The binder covered a surface of the bacterial putative septation protein SpoVG made of strands, their adjoining loops and a short stretch of helix, where basic side chains lay among aromatic and aliphatic ones. All structures and effects on binding described here were computed, and none was measured.

The target sequence was: MLPITEVRIHLLPISKTNLRAYASITISGCFVVHGLRVLQGEHGLFVGMPRRKRESTPSQDIAHPINTETRQQIESMVIDAFTEAMAQRPMQPVEHDRNPPGHED

The starting minibinder, of 93 residues, was: SNYENEIAFALNMKKGVSEKDLEKLRKEVEKQIKSKKDVDFIINAVVKALKEMARLGEEGYDDMYVFFDSKRKEVEIYGSDDDSGEYFEYKEQ

Each mutant was made from and compared with the reference, the best design up to that point.

The first mutant replaced D with L at position 82, in a binder loop that grazed target T17. Compared with the starting reference, it produced about equivalent predicted binding and was not kept. Leucine settled against T17, but the closer contact apparently added little.

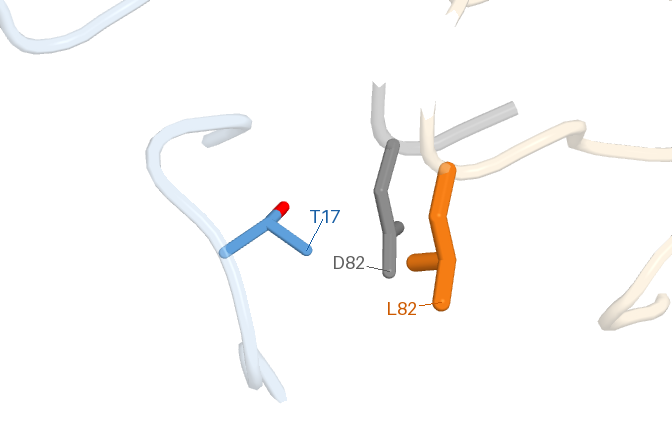
D to L at position 82 beside target T17, with the old side chain gray, the new one orange and the target blue. The close-ups each come from a single predicted structure, whose polar contacts are dashed; the description keeps to bonds found in a majority of the models.

Next came Y to I at position 65 and Y to V at position 78. These strand tyrosines had rested on target L12 and H10, respectively, and both on target Y22. The pair tended to worsen predicted binding. No reliable pose emerged, perhaps because smaller side chains could not cover the same surface.

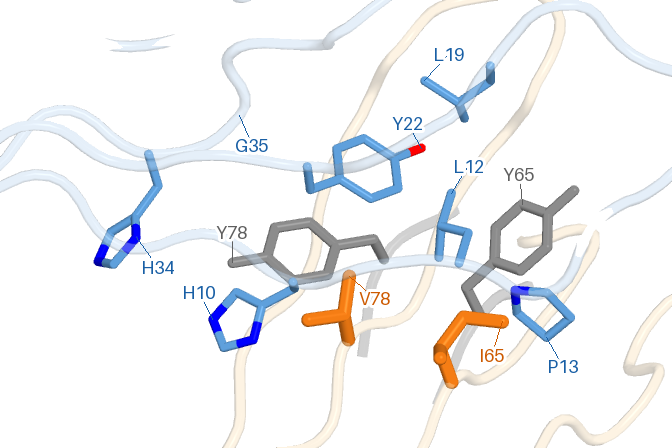
Y to I at position 65 and Y to V at position 78, with target H10, L12 and Y22.

Y to Q at position 78 alone removed the ring lying against target H10 and Y22. This was a predicted loss for binding. The complex could not be modelled with confidence, suggesting that a flexible amide substituted poorly for the ring.

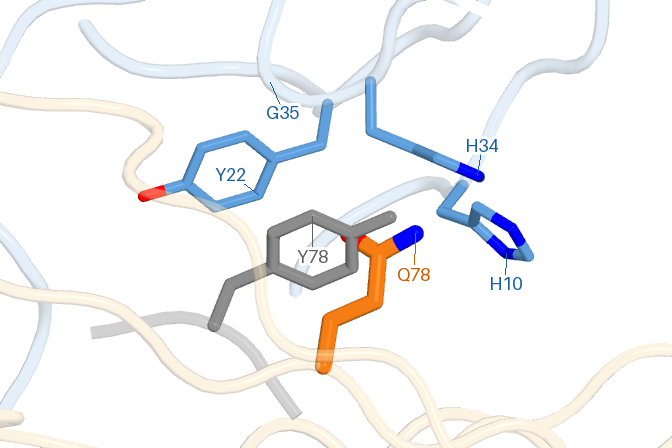
Y to Q at position 78, with target H10, Y22, H34 and G35.

E to M at position 6 was combined with Y to F at position 87. The glutamate had touched and hydrogen-bonded to target H10, while the tyrosine met target G35 and bonded to the H34 backbone. Our model suggested that the pair hindered recognition. The pose was uncertain, and the loss of either polar group could have been responsible.

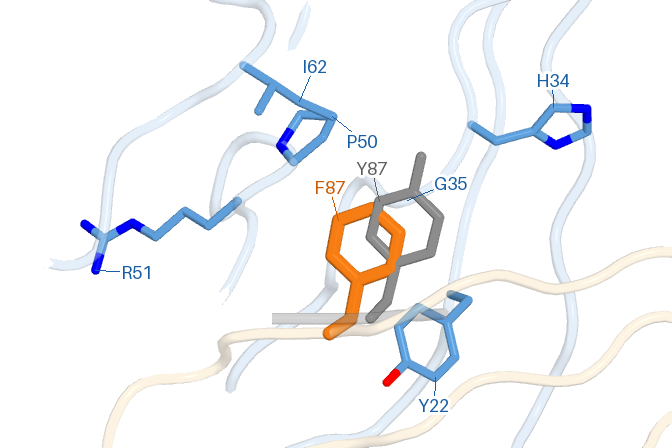
Y to F at position 87, with target H34, G35 and P50.

S to D at position 80 and E to F at position 89 altered strand residues that only brushed the target, the former at L19 and Y22, the latter at H34. They produced far tighter predicted binding, and this mutant became the reference. D80 lay against target Y22 and hydrogen-bonded to it, F89 packed against target H34, and binder D63 and D82 gained salt bridges to target K16. Aromatic packing and polar pairing may both have helped, but their contributions were not separated.

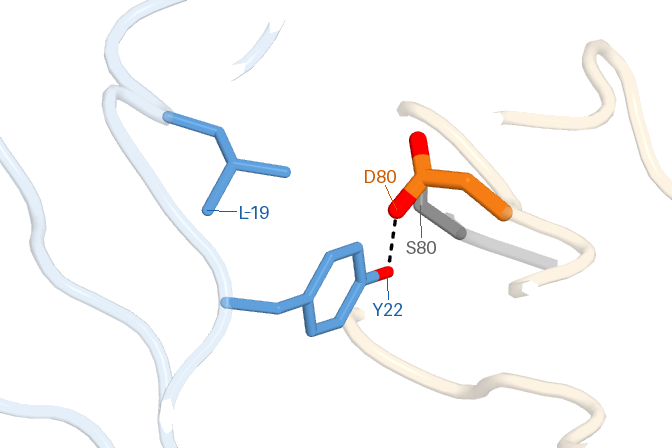
S to D at position 80, with target L19 and Y22.

S to D at position 1, which grazed target Q88, accompanied R to K at position 72, where arginine had paired with target E6 and leaned on the like-charged target R8. The combination tended to worsen predicted binding greatly. D1 still grazed Q88, whereas K72 lost the salt bridge yet stayed near R8, possibly leaving repulsion uncompensated. Binder Y87 also lost a hydrogen bond to target H34.

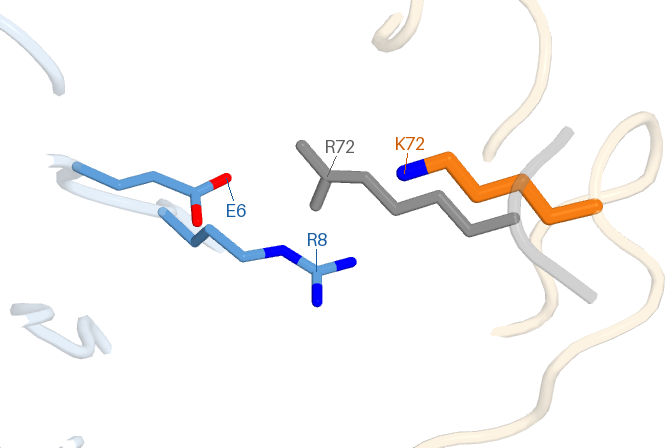
R to K at position 72, with target E6 and R8.

F to T at position 67 and K to D at position 91 changed a ring resting on target H10 and a positive charge near target R8. Together they were a large predicted loss for binding, with no dependable pose. Any benefit from reversing the charge may have been outweighed by removing the ring.

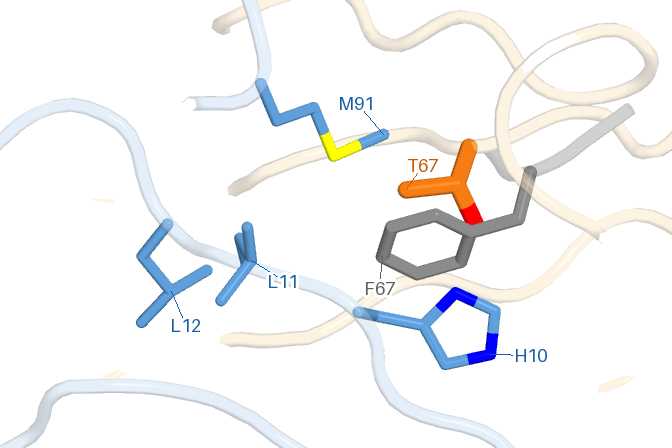
F to T at position 67, with target H10, L11 and L12.

N to D at position 12, which had no stable target contact, was paired with D to S at position 80, which had touched and hydrogen-bonded to target Y22. Our model suggested enhanced recognition, and both replacements entered the reference alongside F89. The restored serine kept the hydrogen bond, so that bond did not require aspartate. D12 just reached target K16, perhaps adding electrostatic attraction.

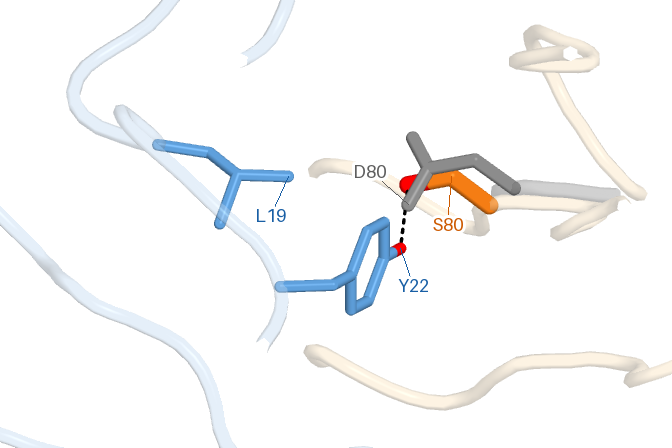
D to S at position 80, with target L19 and Y22.

Y to L at position 3 changed a loop residue lying on target I9 and A85. Compared with the reference, it produced looser predicted binding. Leucine retained A85 but met target L11 instead of I9, suggesting that the longer, flatter tyrosine better spanned the gap between target strand and helix.

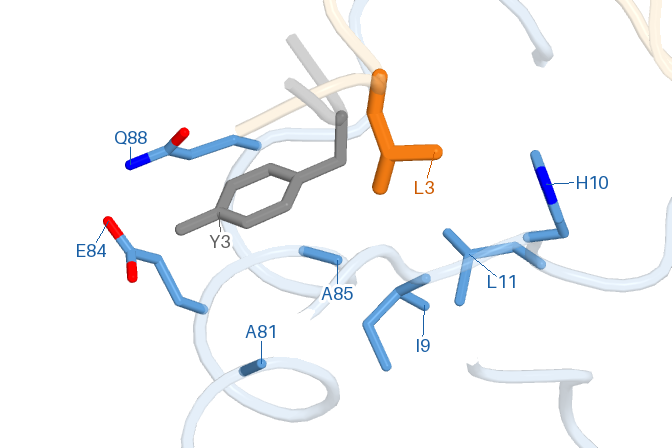
Y to L at position 3, with target I9, L11 and A85.

The next mutant carried E to D at position 86, which had contacted target R52, K53 and S59, and F to P at position 89, which had covered target H34. It tended to worsen predicted binding sharply. D86 no longer reached S59, P89 made no lasting contact, and binder E74 and E76 lost their salt bridges to target R8, although binder D69 gained one. Proline, lacking a backbone amide hydrogen, may have disturbed the strand besides removing the ring.

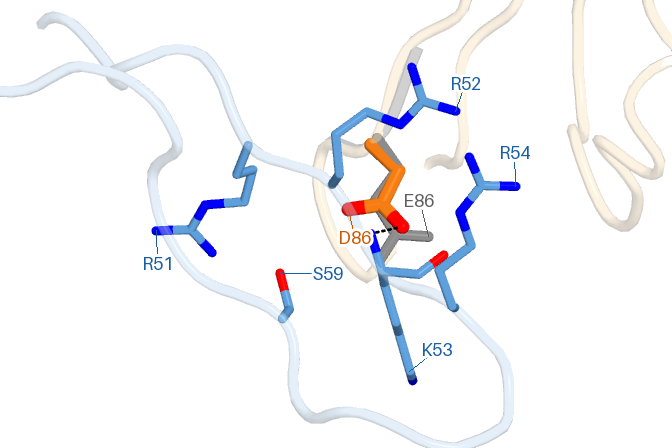
E to D at position 86, with target R52, K53 and S59.

G to I at position 60 enlarged a loop residue with no persistent target contact. It was a predicted loss for binding. Isoleucine found no partner either, and binder D12 gained a salt bridge to target K16, so the contacts did not explain the result. The loop may have needed glycine's conformational freedom.

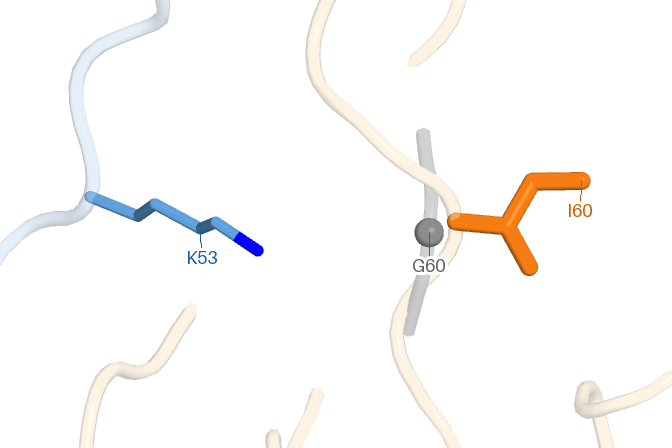
G to I at position 60, with target K53.

E to S at position 86 shortened a residue that had lain against target R52, K53 and S59, hydrogen-bonding to S59 and the K53 backbone. Our model suggested that this enhanced recognition, and the mutant became the reference. Serine gave up S59 but kept the other contacts. These did not explain the gain, though they implied that a negative charge was dispensable here.

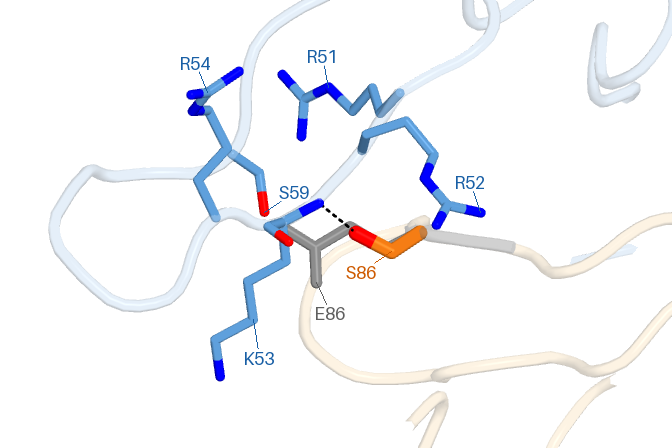
E to S at position 86, with target R52, K53 and S59.

Y to I at both positions 65 and 78 removed rings that now rested on target L12 and P13, and on target Y22, respectively. Against the reference, this produced far looser predicted binding. The isoleucines kept those partners and added target I14 and H10, but binder E6 traded target H10 for R8, and binder E74 lost its bridge to R8. Branched side chains seemingly made contact without reproducing the fit of flat rings.

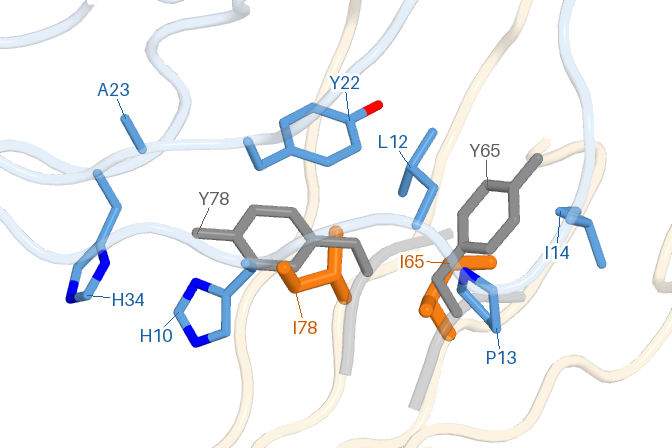
Y to I at positions 65 and 78, with target H10, L12, P13, I14 and Y22.

F to L at position 67 replaced the ring spread across target H10, L11 and L12. On its own, it tended to worsen predicted binding severely. The binder could not be placed reliably, suggesting that hydrophobicity without aromatic breadth was insufficient.

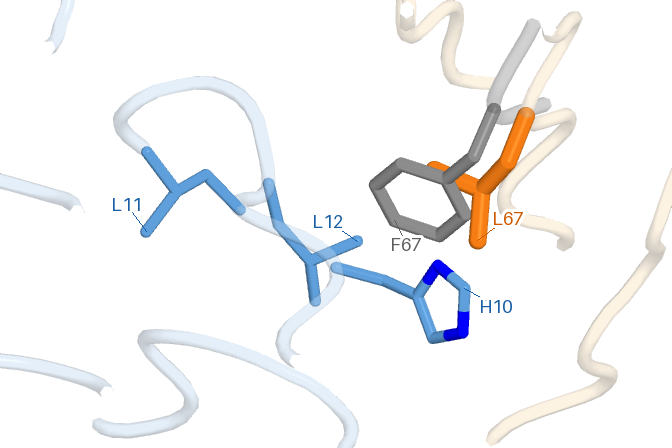
F to L at position 67, with target H10, L11 and L12.

E to K at position 52, a helix site without steady target contact, came with S to D at position 80, which had hydrogen-bonded to target Y22. The pair was a large predicted loss for binding and gave no trustworthy pose. Because D80 had appeared in an improved mutant, the added lysine, unsuited to a basic target, was the likelier cause, although the background had since changed.

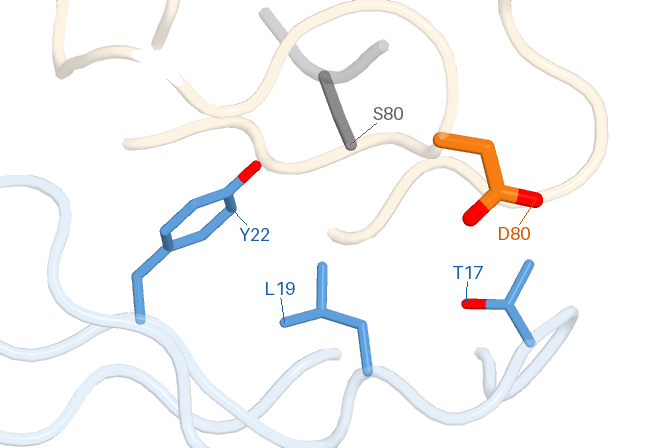
S to D at position 80, laid onto the earlier design's pose, with target T17, L19 and Y22.

Y to T at position 87 was joined by F to Q at position 89. Both rings had touched target H34, and the tyrosine also covered target G35 and P50 and hydrogen-bonded to H34 and, through its backbone, to target R52. Our model suggested that the replacements hindered recognition. Q89 still met H34, but T87 touched only target Y22, so losing the tyrosine's network was a plausible cause.

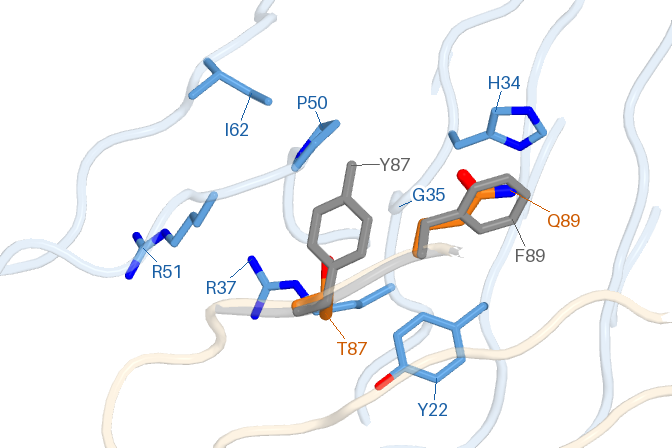
Y to T at position 87 and F to Q at position 89, with target Y22, H34, G35 and P50.

A to K at position 54, a helix site with no regular target partner, accompanied D to N at position 63, which had formed a salt bridge with target K16. Relative to the reference, they produced far looser predicted binding. Neither new residue held a target contact, and the pose shifted. The broken bridge, the bulkier helix residue or the more positive charge could each have contributed.

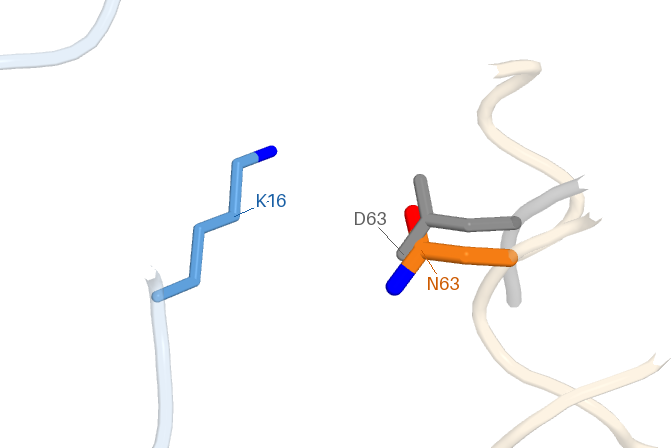
D to N at position 63, with target K16.

The best design overall was the mutant that introduced S86 while retaining D12 and F89. It was predicted to bind far better than the start, with a confidently modelled interface.

Its sequence was: SNYENEIAFALDMKKGVSEKDLEKLRKEVEKQIKSKKDVDFIINAVVKALKEMARLGEEGYDDMYVFFDSKRKEVEIYGSDDDSGSYFFYKEQ

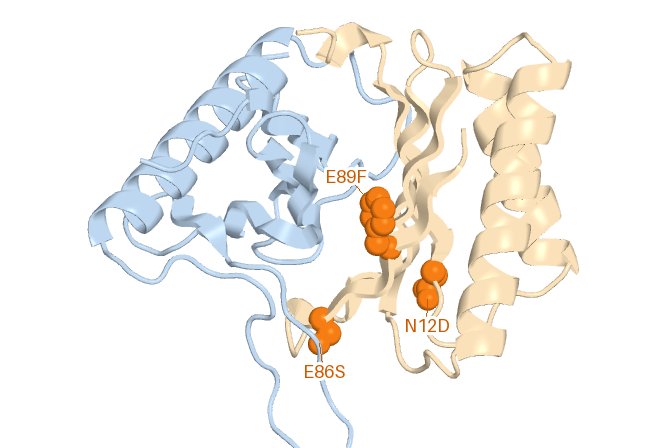
The final complex, with the target pale blue, the binder pale orange and side chains differing from the start as orange spheres.

The predictions favored a binder whose strands presented broad aromatic side chains: Y65 and F67 over the target stretch from H10 to P13, Y78 on target Y22, and Y87 and F89 around target H34, supported by loop residue Y3 against target I9 and A85. The evidence was most direct at positions 3, 67 and 78, which were replaced singly. Around these rings, the favored design set acidic residues against basic ones, with D63 at target K16, E74 and E76 at target R8, and E58 at target R52, while binder E6 hydrogen-bonded to target H10. Small, polar serine suited position 86 and sufficed at 80, and glycine was preferred to isoleucine at 60. The predictions disfavored exchanging interface rings for aliphatic or polar side chains and, less certainly because the replacements came in pairs, placing proline at 89, substituting lysine for R72, or making the binder more positive against this basic surface.